User: How can a minibinder grip a largely hydrophobic, helical patch while satisfying the polar groups of a tryptophan and a histidine within it? The target is the DUF1016 N-terminal domain-containing protein from Enemella evansiae.

Target sequence: MGDIEGSAAHGELIDAIVSALDAGRARAMASVARERFATYHAIGSAILARQQAQGWGSQVIKRLAADLRMRFPDQTGLGVRNLHYMRKVALAWPDPNCAAAAAQLPWGHVIVLLD

Starting binder: SRYRKAIIAIVKEVIELYRELAESVGNPHAEKVLNIMEEALKEFAKSGRSLEEYYRKPKKRVRKSAKNPKDFKKMKKILDAVMSTIEEKVSELN

Modelled complex:
Amino acid sequence: MGDIEGSAAHGELIDAIVSALDAGRARAMASVARERFATYHAIGSAILARQQAQGWGSQVIKRLAADLRMRFPDQTGLGVRNLHYMRKVALAWPDPNCAAAAAQLPWGHVIVLLD
Amino acid sequence: SRYRKAIIAIVKEVIELYRELAESVGNPHAEKVLNIMEEALKEFAKSGRSLEEYYRKPKKRVRKSAKNPKDFKKMKKILDAVMSTIEEKVSELN
Repeated sequence: MGDIEGSAAHGELIDAIVSALDAGRARAMASVARERFATYHAIGSAILARQQAQGWGSQVIKRLAADLRMRFPDQTGLGVRNLHYMRKVALAWPDPNCAAAAAQLPWGHVIVLLD
Repeated sequence: SRYRKAIIAIVKEVIELYRELAESVGNPHAEKVLNIMEEALKEFAKSGRSLEEYYRKPKKRVRKSAKNPKDFKKMKKILDAVMSTIEEKVSELN
């Protein structure tokens, strides 16, 4: 049977370990969000570059989405609606470093502000 | 208390984050929602009222301030997103 001080020290150790695990999980999730945003921003920038070079109608994104679905059938998030938002993000924040605040948020929260 | 002061700081930080984004894209519904949330935060900071009341009061005010059901739907989506960010950061205080 441990003493009361030993039990408190054990509880404090467990609390420290739980805190470290939670912090690590939070950082990993934040990193995933930032990488997703960076990827979507890069895709949006490519779409804008195409628009500048060749002009553009609403059908270009629809065709692009169809072609991407064929090439990357297992990749989610490449639908017409989401490609449209990727373009809007790149238009709103041309420099991804200026978009640091947006990169902190889940994609769903960013697109709420673009509507 | 120290916990209460931390919550107020988190809410201020989140409101500022979303305001910066809303201004850069020009979203007037977001500006209205964030103003409502900021005023409610000032009331929360002055009183000893519960955090639950802070979550509830902006919802009521957004409903009353919306001109029509379509505006309300947009403002509610924004409010829910900002509140979700606040709740996540508050949960990390432990």

Reply: The binder presents helices 1 and 4 to a surface that includes the target's Trp93, Leu105, His109 and Leu113. All structures and binding outcomes here are computed by a model, not measured. Each candidate is compared with the parent, the best design so far, and substitutions are always in the binder.

User: What does Glu92Phe do in helix 4?

Reply: The glutamate only grazes target Ala26. Predicted binding is unchanged, and the phenylalanine finds no steady partner.

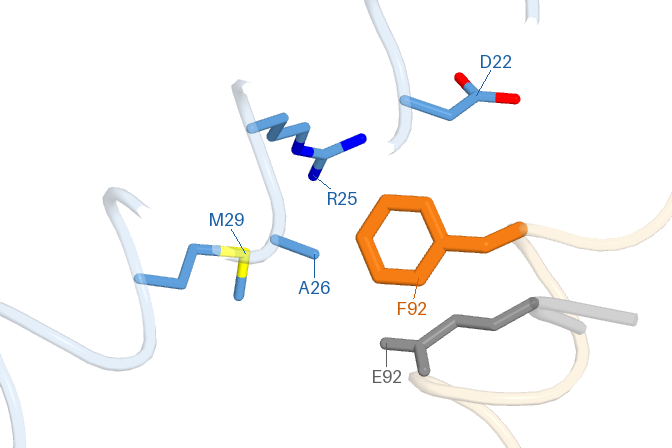
Glu92Phe near target Asp22, Arg25, Ala26 and Met29, with the old side chain gray, the new one orange and target residues blue. Throughout, dashed lines are the polar contacts of just the one model drawn; a bond that most other predictions lack is treated as absent in the text.

User: And Glu20Gln + Ser65Ala?

Reply: Glu20 in helix 1 brushes target Ala101, while Ser65 in helix 3 has no lasting target contact. The candidate ranks about level with the parent. Glutamine makes the same marginal contact, and alanine adds none.

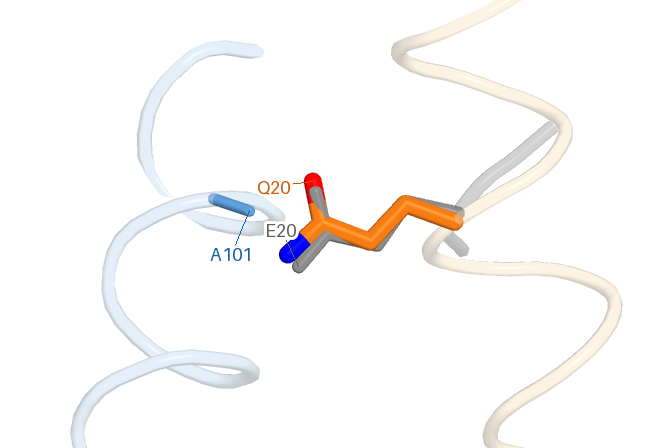
Glu20Gln beside target Ala101.

User: What about Ile78Val?

Reply: This helix 4 isoleucine rests against target Val112. Predicted binding is essentially unchanged. Valine keeps the contact, so the extra carbon seems dispensable.

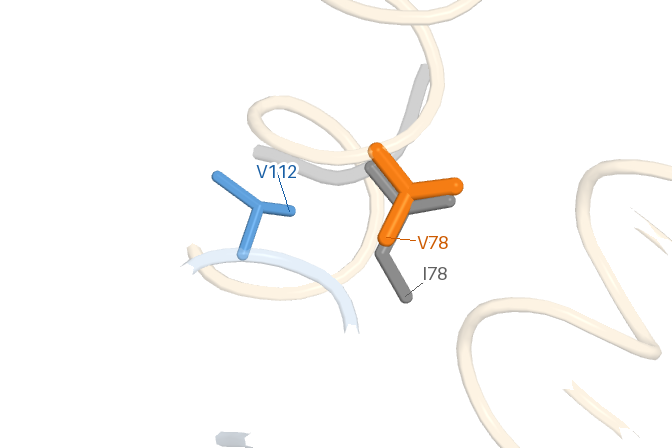
Ile78Val beside target Val112.

User: How does Glu13Asn + Ser24Gln fare?

Reply: Both lie in helix 1, where Glu13 has no steady target contact and Ser24 hydrogen-bonds to target Trp93. The pair is predicted to improve binding and is carried forward. Gln24 keeps that bond, lies against the tryptophan and adds a hydrogen bond to the backbone of target Cys98. Binder Glu20 also replaces Leu21 against target Ala101. Since Asn13 stays off the interface, glutamine's longer reach is the likelier cause, though neither substitution is tested alone.

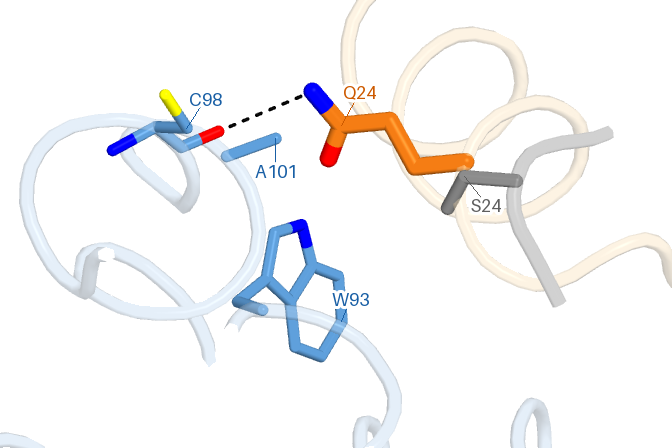
Ser24Gln with target Trp93, Cys98 and Ala101.

User: What happens with Tyr18Phe?

Reply: From helix 1, the tyrosine touches target Leu105, His109 and Leu113 and hydrogen-bonds to the histidine. Predicted binding is greatly reduced. Phenylalanine still meets both leucines but loses His109. Only the hydroxyl is removed, which suggests that its hydrogen bond is a key anchor.

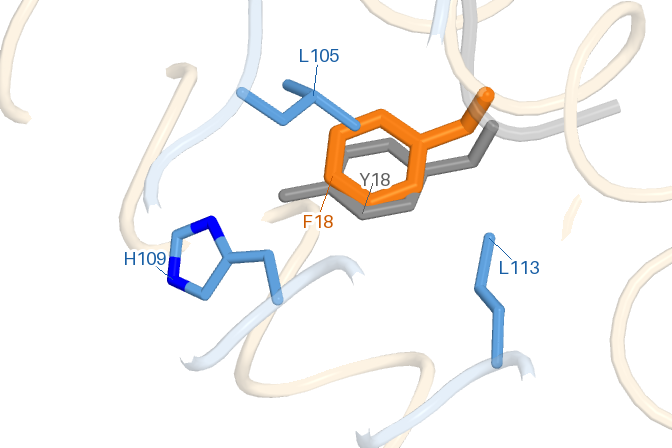
Tyr18Phe with target Leu105, His109 and Leu113.

User: And Glu20Leu + Ala81Ser?

Reply: Glu20 leans on target Ala101, and Ala81 in helix 4 on target His109. The candidate ranks far lower. Ser81 gains a hydrogen bond to the histidine, but Leu20 scarcely reaches Ala101. Binder Val25 loses target Leu114, and Gln24 loses its backbone bond. The new bond may not repay the cost of taking serine out of water, but either substitution could be responsible.

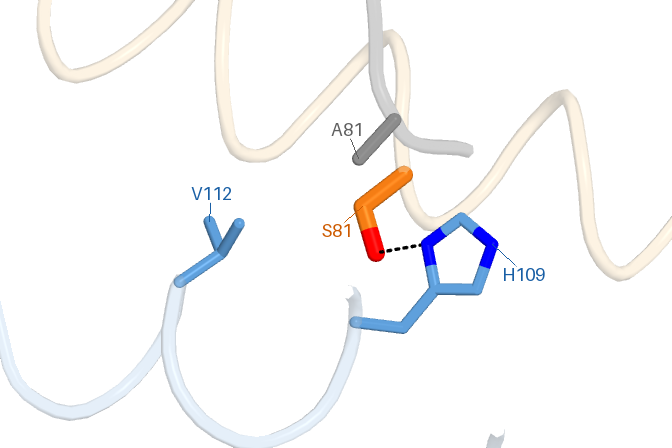
Ala81Ser with target His109 and Val112.

User: What does Lys57Glu do?

Reply: This helix 3 lysine has no steady contact with the target. The charge reversal underperforms in silico. Glutamate makes no contact either, yet binder Glu20 loses target Ala101 and Gln24 its bond to target Cys98. The contacts do not explain this distant effect.

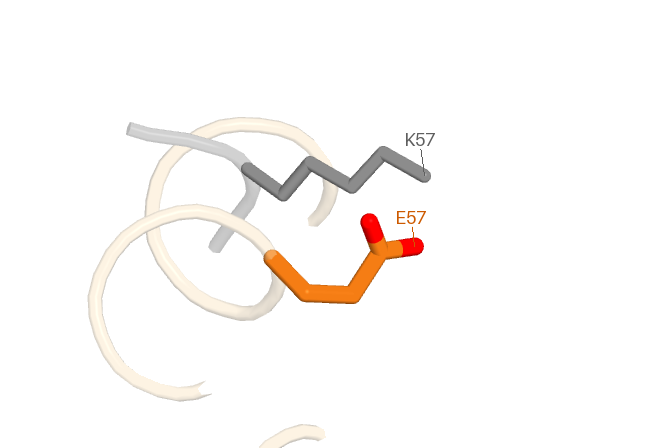
Lys57Glu, with no target residue near enough to draw.

User: How about Leu17Phe + Gln24Lys?

Reply: Leu17 in helix 1 covers target Ala101, Gln104 and Leu105, while Gln24 bonds to target Trp93 and Cys98. This is expected to be a weaker binder. Phe17 loses Gln104, and Lys24 touches Trp93 but makes neither hydrogen bond. The missing bonds, the bulkier ring or both may be to blame.

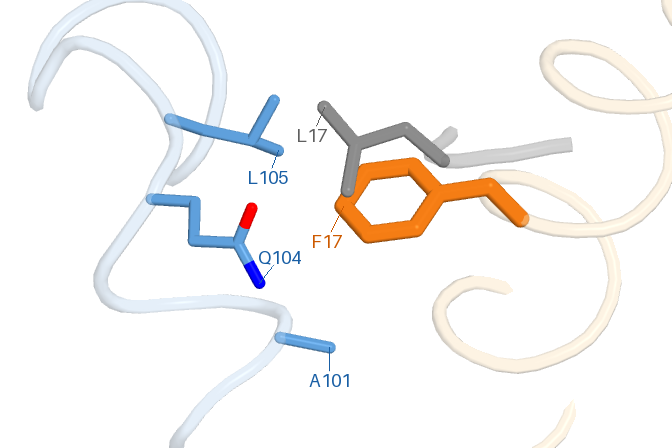
Leu17Phe with target Ala101, Gln104 and Leu105.

User: And Leu17Ala?

Reply: The leucine spans those same three target residues. Predicted binding is sharply reduced. Alanine holds none of them, so this position probably needs a longer hydrophobic side chain.

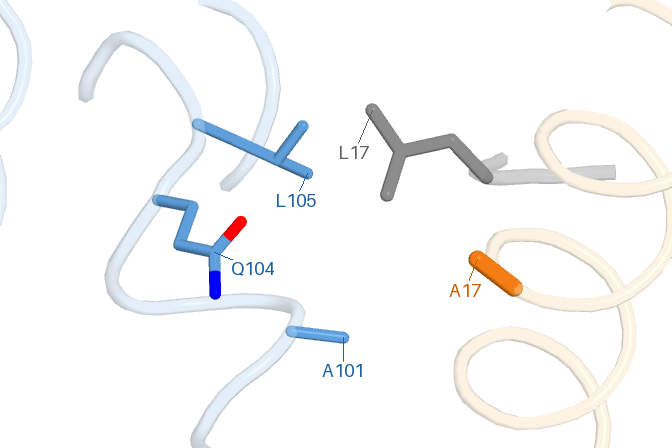
Leu17Ala with target Ala101, Gln104 and Leu105.

User: What about Leu21Lys?

Reply: Leu21, in helix 1, nestles among target Trp93, Ala102 and Leu113. The candidate ranks far below the parent. Lysine touches target Ala102 and Leu105 but loses Trp93 and Leu113, and neighboring contacts slip. Burying a charge in this nonpolar pocket is probably costly.

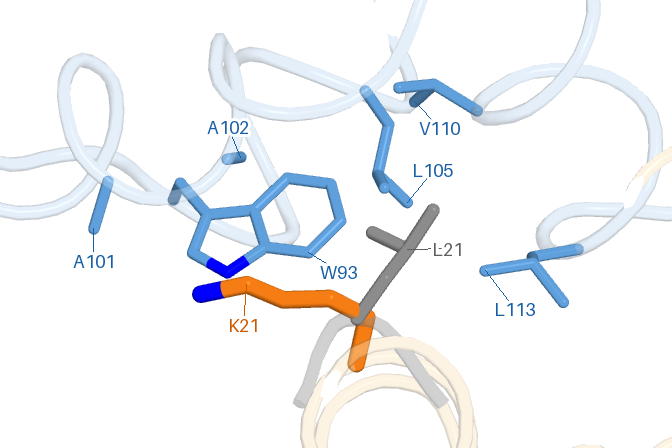
Leu21Lys amid target Trp93, Ala102, Leu105 and Leu113.

User: And the opposite charge, Leu21Glu?

Reply: It replaces the same leucine against target Trp93, Ala102 and Leu113, and is predicted to impair binding severely. Glutamate hydrogen-bonds to Trp93 but loses Leu113, while binder Gln24 trades its bonds for one to the backbone of target Ala92. The pocket appears to disfavor either charge.

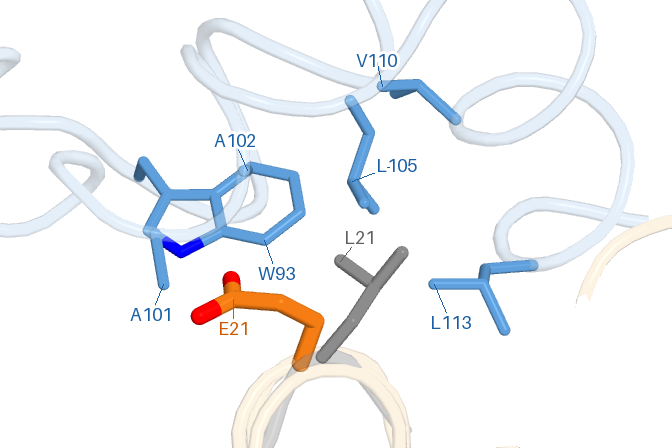
Leu21Glu amid target Trp93, Ala101, Ala102 and Leu113.

User: What does Gln24Leu do?

Reply: The glutamine bonds to target Trp93 and the Cys98 backbone. Predicted binding is reduced. Leucine touches both residues, but its side chain cannot hydrogen-bond, suggesting that the amide offers more than bulk.

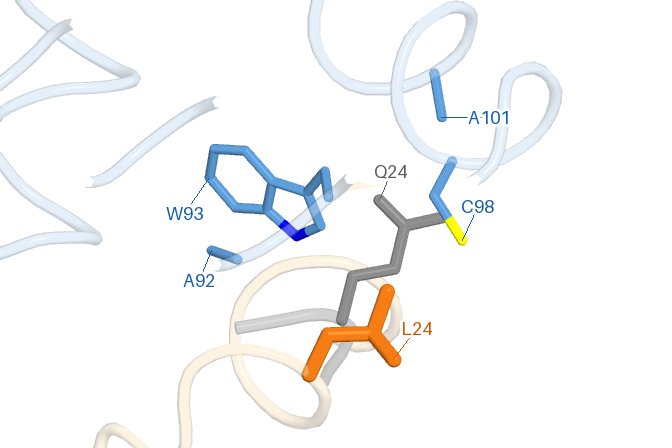
Gln24Leu with target Ala92, Trp93, Cys98 and Ala101.

User: How does Leu21Tyr + Ala81Thr fare?

Reply: Leu21 meets target Trp93, Ala102 and Leu113, and Ala81 meets target His109. The pair underperforms badly in silico. Tyrosine also reaches target Leu105 and Val110, bonding to the latter's backbone, and threonine keeps His109. However, binder Gln24 loses its hydrogen bonds and Ile78 loses target Val112. The large ring may pry the interface apart, though threonine's role cannot be separated.

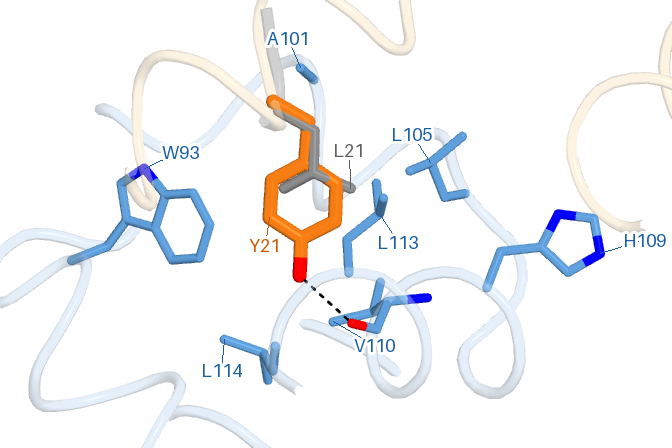
Leu21Tyr amid target Trp93, Leu105, Val110 and Leu113.

User: And Ile78Leu + Ala81Val?

Reply: The original residues touch target Val112 and His109, respectively. Predicted binding is about the same. Both contacts survive and Val81 also reaches Val112, while binder Leu17 loses target Ala101 and Leu105. Gains and losses may offset each other.

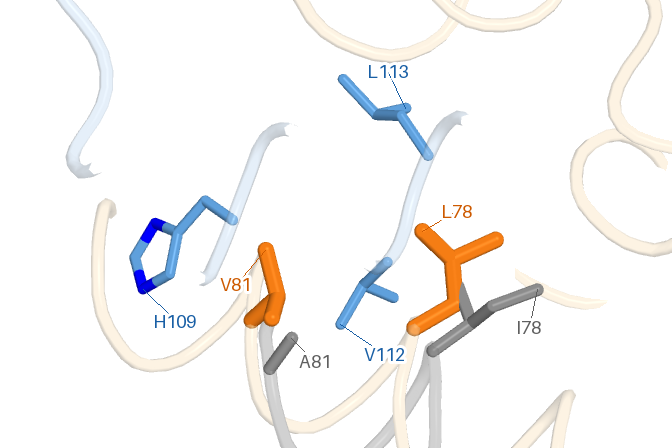
Ile78Leu + Ala81Val with target His109, Val112 and Leu113.

User: What about Leu21Val?

Reply: The parent's leucine contacts target Trp93, Ala102 and Leu113. This candidate ranks higher and becomes the parent. Valine keeps those contacts and adds target Ala101 and Leu105, although binder Tyr18 loses Leu113 and Gln24 its bond to target Cys98. A compact, branched hydrophobic side chain may let the helix sit more snugly.

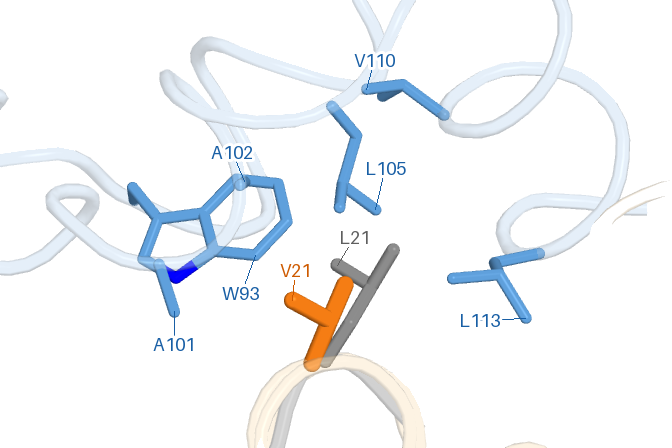
Leu21Val amid target Trp93, Ala101, Ala102, Leu105 and Leu113.

User: What does Ala9Arg do?

Reply: This helix 1 alanine lies off the interface. Predicted binding is unchanged, and arginine finds no steady partner on the target.

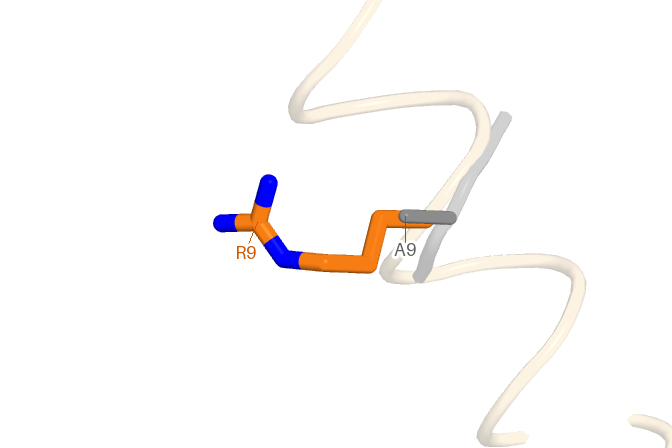
Ala9Arg, with no target residue near enough to draw.

User: And Arg2Leu?

Reply: Arg2, at the start of helix 1, has no lasting target contact. The candidate ranks alongside the parent, presumably because leucine has none either.

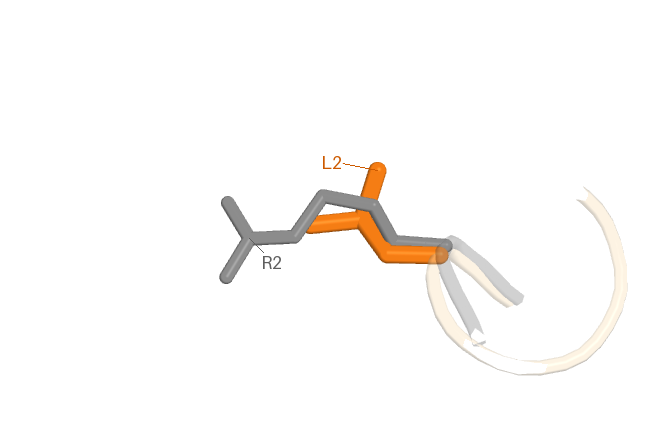
Arg2Leu, with no target residue close enough to show.

User: How about Arg4Lys + Ile78Val?

Reply: Arg4 in helix 1 is outside the interface, and Ile78 touches target Val112. The pair performs much like the parent in silico. Lys4 stays uninvolved, Val78 adds target Leu113, and binder Lys77 meets Val112, apparently to little effect.

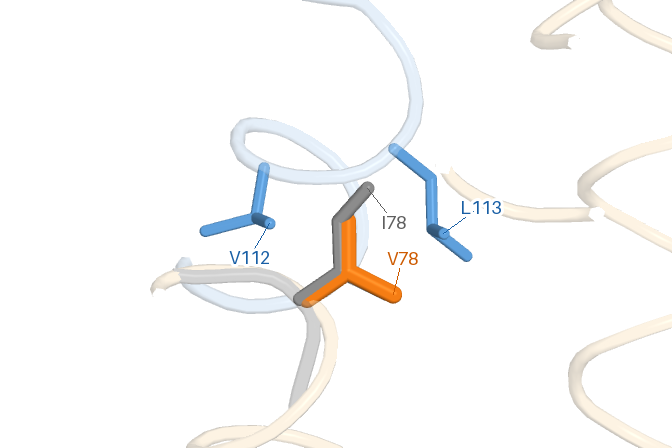
Ile78Val with target Val112 and Leu113.

User: And Thr85Tyr?

Reply: This helix 4 threonine skims target His109. Predicted binding is effectively unchanged. The new ring rests on target Pro106, while binder Tyr18 shifts its packing from His109 to target Leu113, perhaps an even trade.

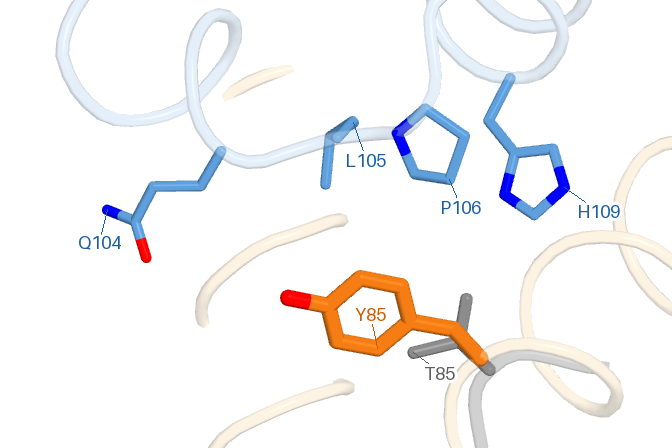
Thr85Tyr with target Gln104, Leu105, Pro106 and His109.

User: Which design ranks highest overall?

Reply: The one carrying Glu13Asn + Leu21Val + Ser24Gln. It is expected to be a much stronger binder than the starting design, and its interface is predicted with confidence.

Final sequence: SRYRKAIIAIVKNVIELYREVAEQVGNPHAEKVLNIMEEALKEFAKSGRSLEEYYRKPKKRVRKSAKNPKDFKKMKKILDAVMSTIEEKVSELN

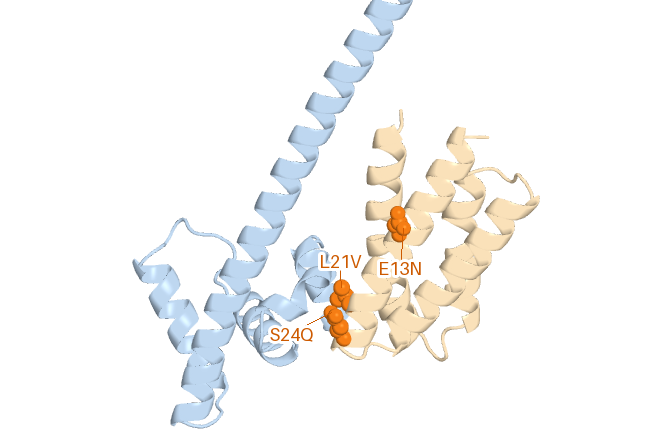
The final complex, with the target pale blue, the binder pale orange and the side chains from Glu13Asn + Leu21Val + Ser24Gln as orange spheres.

User: So what does this target want from a binder?

Reply: The predictions favor a hydrophobic face on helix 1, flanked by well-placed hydrogen bonds. At its center, binder position 21 suits a compact nonpolar residue, with valine ahead of leucine, in the pocket lined by target Trp93, Ala102, Leu105 and Leu113. Position 17 favors leucine across target Ala101, Gln104 and Leu105. Position 18 favors tyrosine, bonding to target His109, and position 24 glutamine, bonding to target Trp93. Binder Val25 and Asn27 also make contacts, but their preferences are untested.

Helix 4 appears more permissive, accepting modest aliphatic residues at 78 and 81 against target Val112 and His109. The predictions argue against charge at 21, shortening 17 to alanine, and losing the hydroxyl at 18 or the amide at 24. An aromatic ring at 21 and polar residues at 81 are suspect too, though seen only in paired substitutions. An added contact seems worth little when it displaces established ones.